Target, a thiol-disulfide isomerase or thioredoxin from Pseudomonadota: MFRLLAALALIVSAHLASAAEPSADFTLASNKGDNLRLAEQRGDVIMLNFWASWCGPCRKEMPLLDELNARYAAAGFQVWGVNVDAERADAEKMLGKIPVDFPILFDSAGNVSKLYGIDAMPSSVFIDRDGNVRQIHRGYRDGDEAAYKKIIKELIRE

Starting binder, a nanobody (VHH): EVQLVESGGGVVQPGRSLRLSCAASGFAFESYFMHWVRQAPGKGLEWIGNIYGDEHINYNPSLKSLVTISRDDSTNTLYLQMNSLRAEDTAIYYCARIRFGEGLSERDLGSWGKGTLVTVSS

Folding the sequences together gives this model.
Amino acid sequence: MFRLLAALALIVSAHLASAAEPSADFTLASNKGDNLRLAEQRGDVIMLNFWASWCGPCRKEMPLLDELNARYAAAGFQVWGVNVDAERADAEKMLGKIPVDFPILFDSAGNVSKLYGIDAMPSSVFIDRDGNVRQIHRGYRDGDEAAYKKIIKELIRE
Amino acid sequence: EVQLVESGGGVVQPGRSLRLSCAASGFAFESYFMHWVRQAPGKGLEWIGNIYGDEHINYNPSLKSLVTISRDDSTNTLYLQMNSLRAEDTAIYYCARIRFGEGLSERDLGSWGKGTLVTVSS
Repeated sequence: MFRLLAALALIVSAHLASAAEPSADFTLASNKGDNLRLAEQRGDVIMLNFWASWCGPCRKEMPLLDELNARYAAAGFQVWGVNVDAERADAEKMLGKIPVDFPILFDSAGNVSKLYGIDAMPSSVFIDRDGNVRQIHRGYRDGDEAAYKKIIKELIRE
Repeated sequence: EVQLVESGGGVVQPGRSLRLSCAASGFAFESYFMHWVRQAPGKGLEWIGNIYGDEHINYNPSLKSLVTISRDDSTNTLYLQMNSLRAEDTAIYYCARIRFGEGLSERDLGSWGKGTLVTVSS
């Protein structure tokens, strides 16, 4: 009797524990006038997109990200472009060529990219309304748009 | 499965040059930072440098004048050119995928090759 109750408690605890992958919090300066803090965004679905001015595939996907940001904004979806250039001016030069409406956050010191363990460029981190990491998409290739839309639609419906 | 296989090690005389290769498979090589790391006998791991794309290269400042990192995305191959080799360059040389913010942690061993031994000896 005692062992059966302990086994049921362990099974329940394991299921609850496996459901959460909390996003690491951070605050960065943005091009929207204010610093932005990730933990203040609960209730929204956040796509963090780590990018750099020297990254050709990052530049190629930016118009798509801008479209996704606009399309799903009313459902509480945001793209946050986390820039990893050491010099903010390099990021701003590229943004002058490929303007986007979603916020750009400047990780010039590299602390947030380290916190998220980025090993590919671009990298996209999809964070649900409770602030949990649900998917990490490393790199960008033609056709990845469908994968982005799939996870965004899943998360906004929750 | 991610595989990284180093080659080009061996015994070499001081003052000579050596080029190491790393054959990569099982992932979209072109999307990743690739790293060279070495371990001399009885020492800890020493980061040599990394590369993304063909021109975004970062070096350990203490080794910058001694090494050149390059890659060929069409053959999924990473290279390390070493010049004017010295006895203290004797080490096992690894290629790796390393997550940004991880030190030279042993926890992500599946993203490292088995290494190639370079011995600089007369």

All structures and outcomes described here were computed, and none was measured in an experiment. Residues are numbered sequentially along each chain, without an antibody numbering scheme.

The site lay mostly on target loops, one bearing W54 and C55 and another including I118 to M121, flanked by helical S113 and K114 and by R138 on a strand. In the binder's CDR1, S31 and F33 formed backbone-to-backbone hydrogen bonds with target M121 and D119, respectively, with Y32 between them. In CDR2, Y52 and H56 lay against target W54. In CDR3, R97 formed a salt bridge with target D119, R99 sat near the similarly charged target R138, and F100 shared a backbone hydrogen bond with target I118. Each trial was compared with the parent sequence, meaning the best design up to that point.

## Trial 1: Y52→R

The CDR2 mutation Y52→R was predicted to destabilize the complex greatly and was not kept. The tyrosine had rested against target W54, C55 and M121 and hydrogen-bonded to the M121 backbone. With arginine, the binder could not be placed reliably. A flexible, charged side chain was probably a poor match for this largely nonpolar patch.

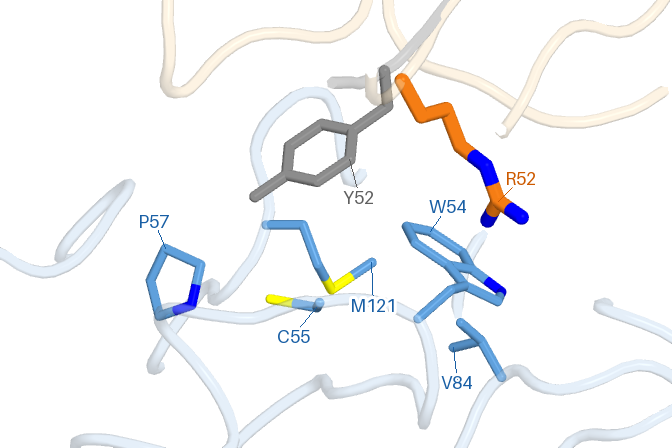
Y52→R laid onto the parent pose, with the old side chain in gray, the new one in orange and target W54, C55, P57, V84 and M121 in blue. Throughout, dashed lines are the polar contacts of just the one model drawn; the discussion ignores those that don't recur across predictions.

## Trial 2: H56→Y

With H56→Y in CDR2, the modelled interface was about as good as before, and the parent sequence stayed in place. Tyrosine lay against target W54 as histidine had. Elsewhere, binder F100 reached target M121, but Y32 lost target R138, and F33 lost both its contact with target M121 and its backbone bond to D119. One ring appeared able to replace the other, without net benefit in this background.

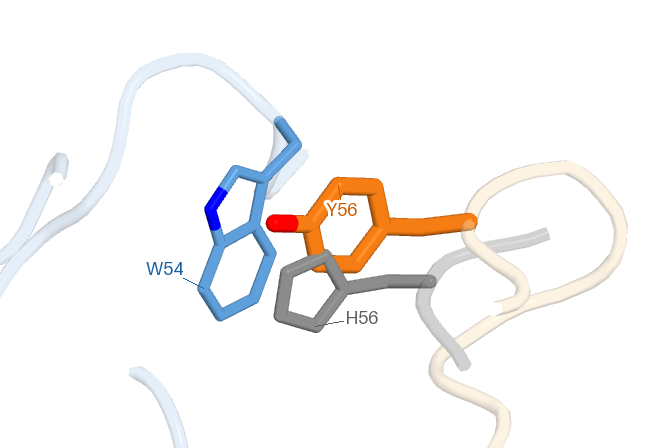
H56→Y beside target W54.

## Trial 3: F33→I

The modelled interface deteriorated sharply with the CDR1 mutation F33→I, which was discarded. Besides making its backbone bond, the phenylalanine had touched target W54, D119 and M121. No dependable binding geometry emerged for the variant. Isoleucine is also hydrophobic, so the result suggested a need for the reach or flat face of the ring.

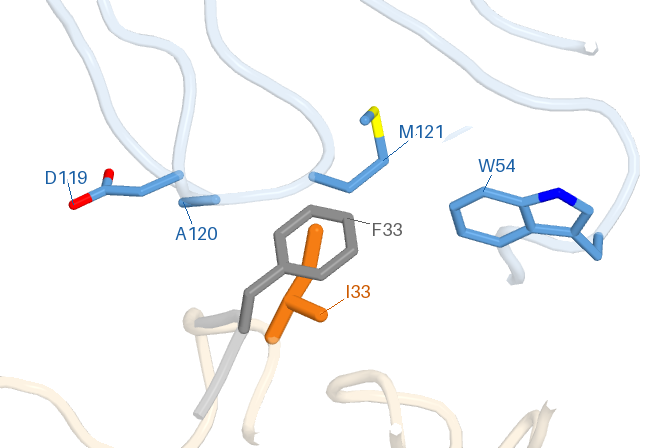
F33→I with target W54, D119, A120 and M121.

## Trial 4: Y32→T

Y32→T, also in CDR1, was predicted to be strongly destabilizing, and the parent sequence was retained. Tyrosine had spanned target D119, A120 and R138, whereas the threonine variant's position on the target was uncertain. Threonine keeps a hydroxyl group but was probably too short to cover both the loop and the adjacent strand.

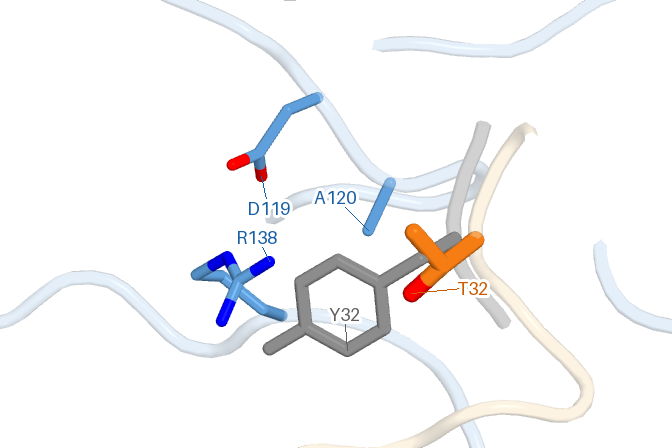
Y32→T with target D119, A120 and R138.

## Trial 5: Y52→I

After Y52→I, the modelled interface deteriorated, and the mutation was dropped. The variant lacked a reliable pose, so nothing could be identified as replacing the tyrosine's contacts with target W54, C55 and M121. The setback was smaller than with arginine, but nonpolar character alone seemed insufficient here.

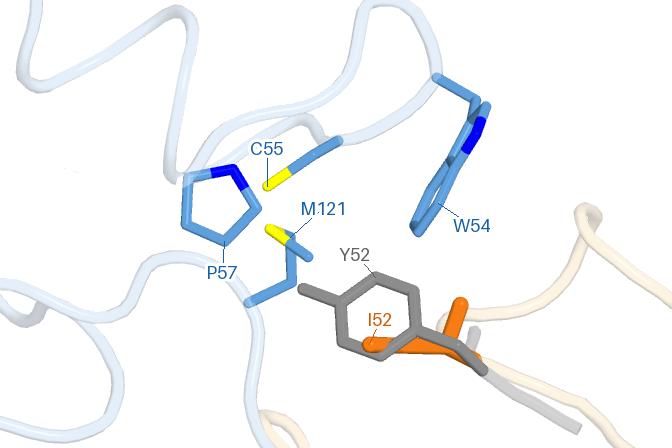
Y52→I with target W54, C55, P57 and M121.

## Trial 6: Y52→F

Y52→F left the predicted stability of the complex essentially unchanged and was not adopted. Phenylalanine preserved the contacts with target W54, C55 and M121 but, lacking the hydroxyl, made no hydrogen bond to the M121 backbone. In the binder's CDR3, F100 exchanged target K114 for V84, and R99 no longer lay close to target D119 or R138. Set beside the arginine and isoleucine variants, this implied that the ring at position 52 mattered more than the hydrogen bond.

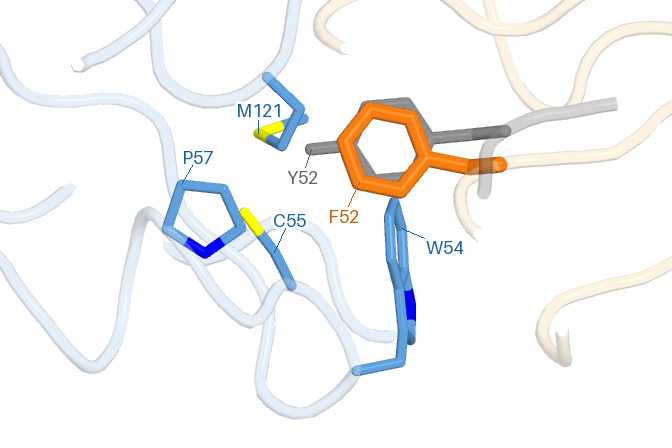
Y52→F with target W54, C55, P57 and M121.

## Trial 7: H56→L

A large destabilization was predicted for H56→L, so the parent sequence stood. Histidine had leaned on target W54, and with leucine the complex had no well-defined arrangement. Because tyrosine had been tolerated, the likely requirement was a flat aromatic surface against the tryptophan, which a branched aliphatic chain cannot supply.

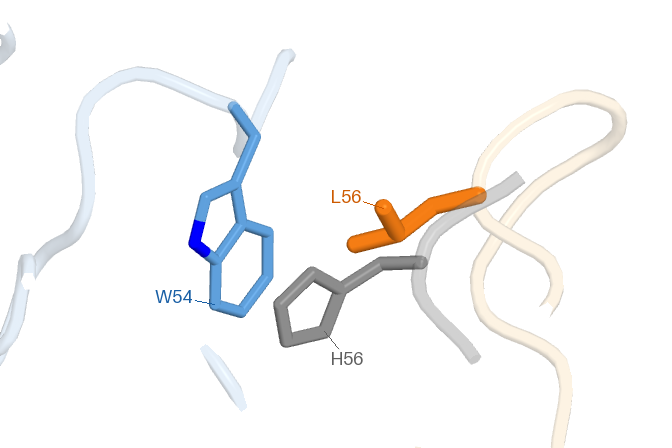
H56→L beside target W54.

## Trial 8: Y52→V

Y52→V caused the modelled interface to deteriorate severely and was rejected. The binder could no longer be positioned with confidence. Small and branched near the backbone, valine presumably could not cover target W54, C55 and M121 as a ring did. Its shorter reach may also explain why it fared worse than isoleucine.

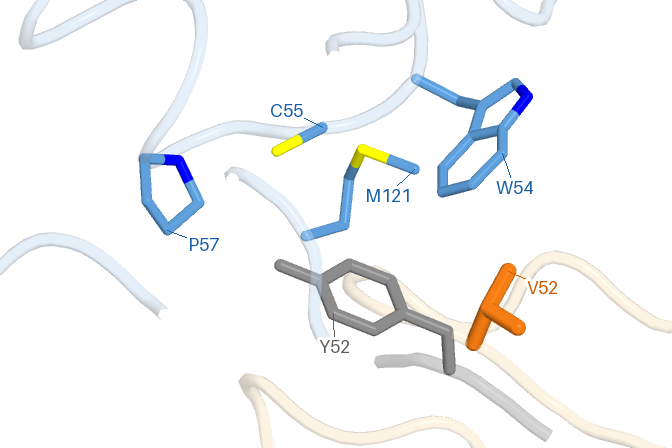
Y52→V with target W54, C55, P57 and M121.

## Trial 9: S31→F

The CDR1 mutation S31→F was predicted to stabilize the complex, and the variant became the parent sequence. Serine had contributed only a backbone hydrogen bond to target M121. Phenylalanine kept that bond and added contacts with target P57, G139, Y140 and R141, so the gain plausibly came from covering loop surface that serine could not reach. Elsewhere, binder F33 lost contact with target M121, and R99 lost both its contact with target D119 and its potentially repulsive approach to R138.

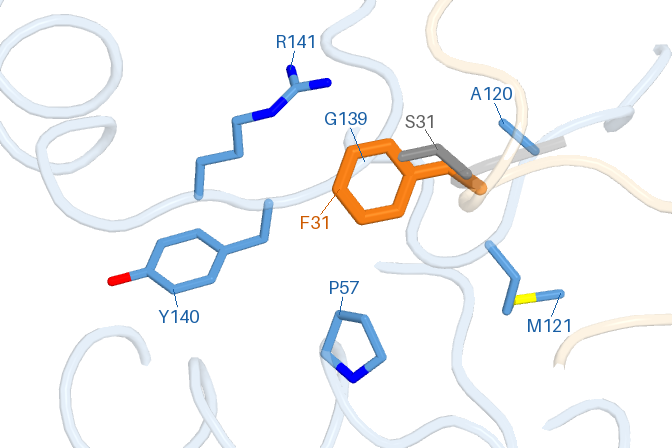
S31→F with target P57, A120, M121, G139, Y140 and R141.

## Trial 10: F33→T

When F33→T was made in the new parent sequence, the modelled interface deteriorated greatly, and phenylalanine was retained. In this background the ring had lain against target W54, while the threonine variant gave no trustworthy pose. As with isoleucine, a smaller, β-branched side chain seemed unable to stand in for the ring.

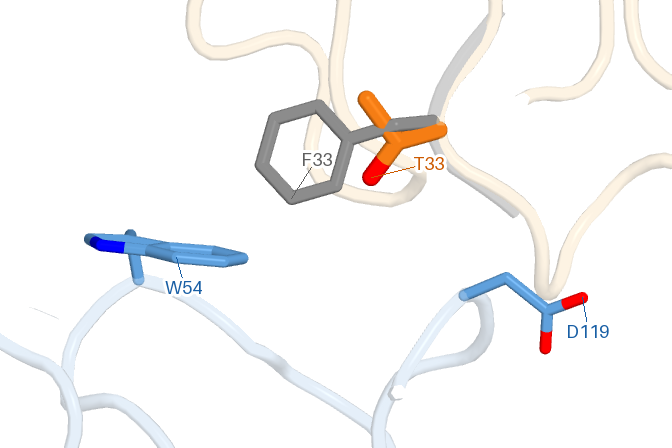
F33→T laid onto the parent pose, with target W54 and D119.

## Trial 11: H56→Y

H56→Y, now in the presence of F31, improved the modelled interface and was carried forward. Position 56 still touched only target W54, but the neighbouring binder E55 gained a contact with that tryptophan and a salt bridge to target R59. Binder F33 regained target M121, while F100 stopped packing against target I118.

The same mutation had been neutral in trial 2, and the two backgrounds differed only at position 31. Its predicted benefit therefore depended on F31, perhaps because a better-anchored CDR1 let the larger ring settle without disturbing F33.

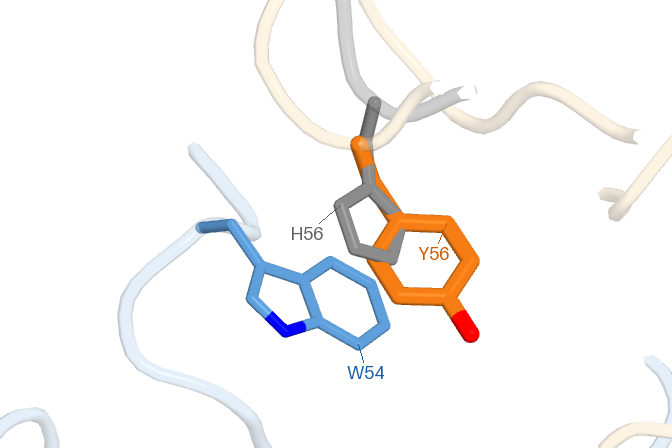
H56→Y beside target W54.

## Trial 12: E102→W

In CDR3, E102→W was predicted to destabilize the complex and was not kept. Glutamate had lain against target K114, whereas tryptophan found no consistent partner. Binder F33 also lost target M121, and E55 lost target W54 and R59. An acidic side chain may have suited the nearby lysine better, although no salt bridge between them was seen.

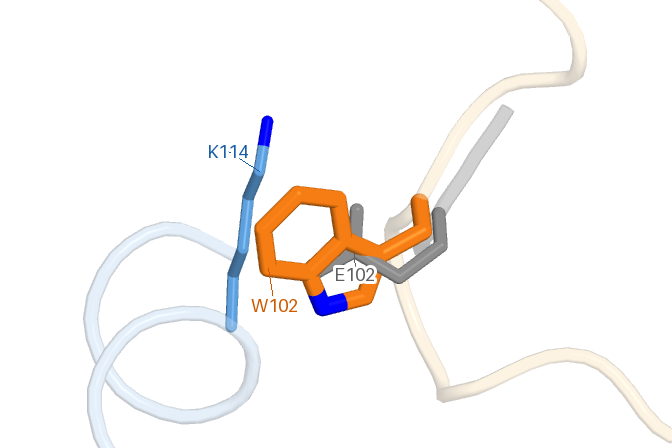
E102→W with target K114.

## Trial 13: L109→E

The modelled interface neither improved nor deteriorated appreciably with L109→E, leaving the parent sequence as it was. Neither side chain at this CDR3 position made a persistent contact with the target, which probably explained the tolerance. Binder F100 gained contacts with target I118 and M121, while F33 lost target M121 and E55 lost target W54 and R59.

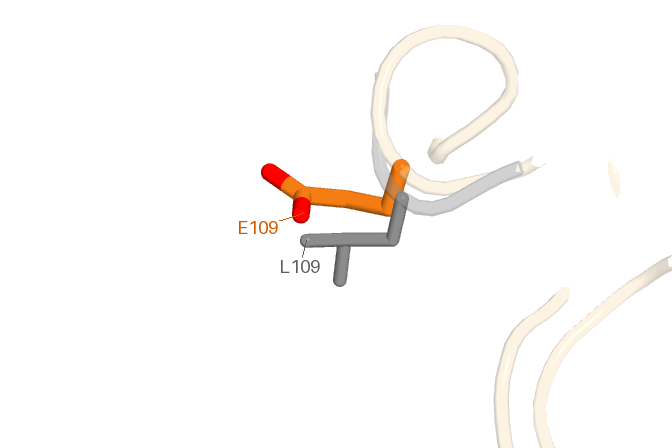
L109→E, with no target residue near enough to be drawn.

## Trial 14: Y32→F

Y32→F improved the modelled interface and entered the parent sequence. In the preceding design, tyrosine had touched target D119 and A120, and phenylalanine kept both while also reaching target R138. Removing the hydroxyl may have let the ring sit closer to the arginine while preserving the span that threonine had lacked. The improvement came even though binder E55 lost its packing against target W54 and its salt bridge to R59, suggesting that neither was essential.

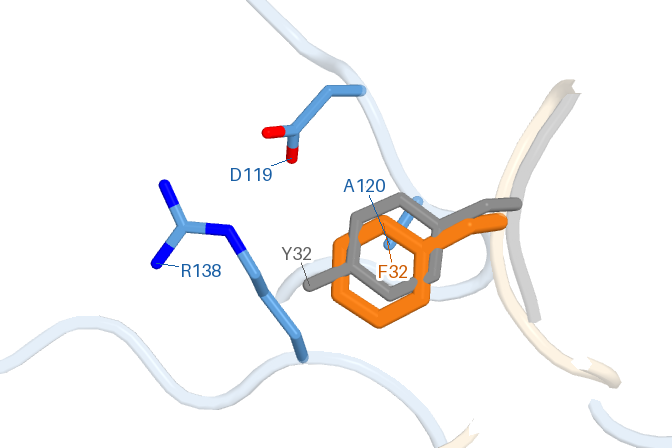
Y32→F with target D119, A120 and R138.

## Trial 15: I98→G

Little change in stability was predicted for the CDR3 mutation I98→G, and it was not adopted. Isoleucine had only grazed target D119, and glycine made similarly marginal contact with target I118 and D119. Binder R97 recovered the salt bridge to target D119 seen in the starting design, while R99 approached the positive charge of target K114. These favorable and unfavorable effects may have offset each other.

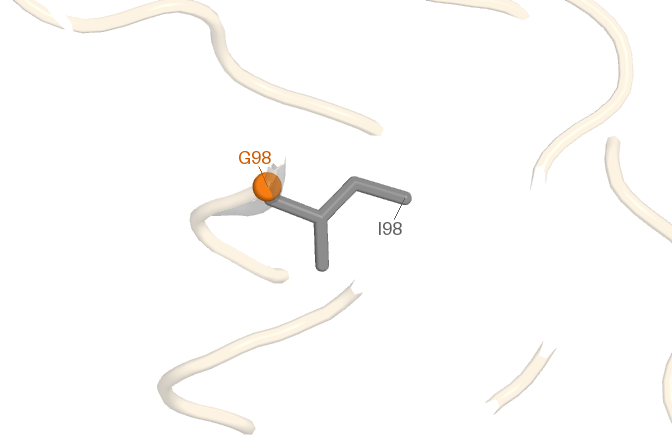
I98→G, with no target residue close enough to be shown.

## Trial 16: E55→R

E55→R in CDR2 was predicted to destabilize the complex severely and was discarded. Glutamate had only brushed target W54, and arginine made no lasting contact. Binder R97 gained its salt bridge to target D119, but F33 lost its backbone bond to that residue and its packing against target D119 and A120. The contacts at position 55 did not themselves explain so large an effect. One possibility was that repulsion from target R59 shifted the binder and loosened CDR1.

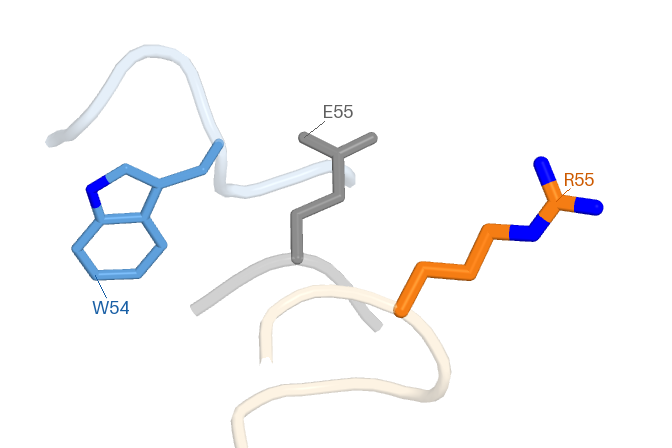
E55→R with target W54.

## Resulting design and site preferences

The best design carried S31→F, Y32→F and H56→Y: EVQLVESGGGVVQPGRSLRLSCAASGFAFEFFFMHWVRQAPGKGLEWIGNIYGDEYINYNPSLKSLVTISRDDSTNTLYLQMNSLRAEDTAIYYCARIRFGEGLSERDLGSWGKGTLVTVSS

Its modelled interface was greatly improved over the start and was predicted with confidence. Alongside its aromatic contacts, it included a salt bridge from binder E30 to target R141, although binder R107 lay near the like charge of target K114.

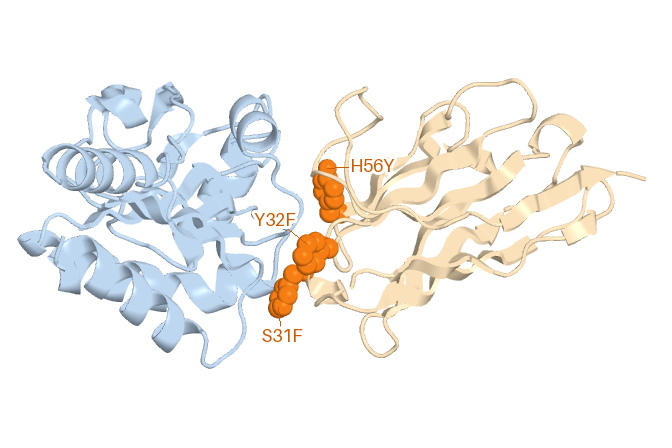
The whole final complex, with the target in pale blue, the binder in pale orange and the side chains that differ from the start as orange spheres.

Overall, the predictions favored aromatic side chains across CDR1 and CDR2. Phenylalanine was preferred at binder position 31, against target P57 and G139 to R141, and at position 32, against target D119, A120 and R138. Around target W54, they favored phenylalanine at 33, either tyrosine or phenylalanine at 52, and a ring at 56, where tyrosine surpassed histidine only once F31 was present. Backbone hydrogen bonds from binder F31, F33 and F100 to target M121, D119 and I118, respectively, accompanied this packing. F100 also touched target W54, V84 and S113, but its side-chain preference was not tested.

The predictions disfavored replacing the rings at 32, 33, 52 or 56 with any of the non-aromatic residues tried, even hydrophobic ones. They also disfavored reversing the charge of binder E55 or exchanging E102 for tryptophan, whereas positions 98 and 109 each tolerated a substantial change. The favored binder laid flat rings around target W54 and along the I118 to M121 loop while keeping its backbone paired with that loop.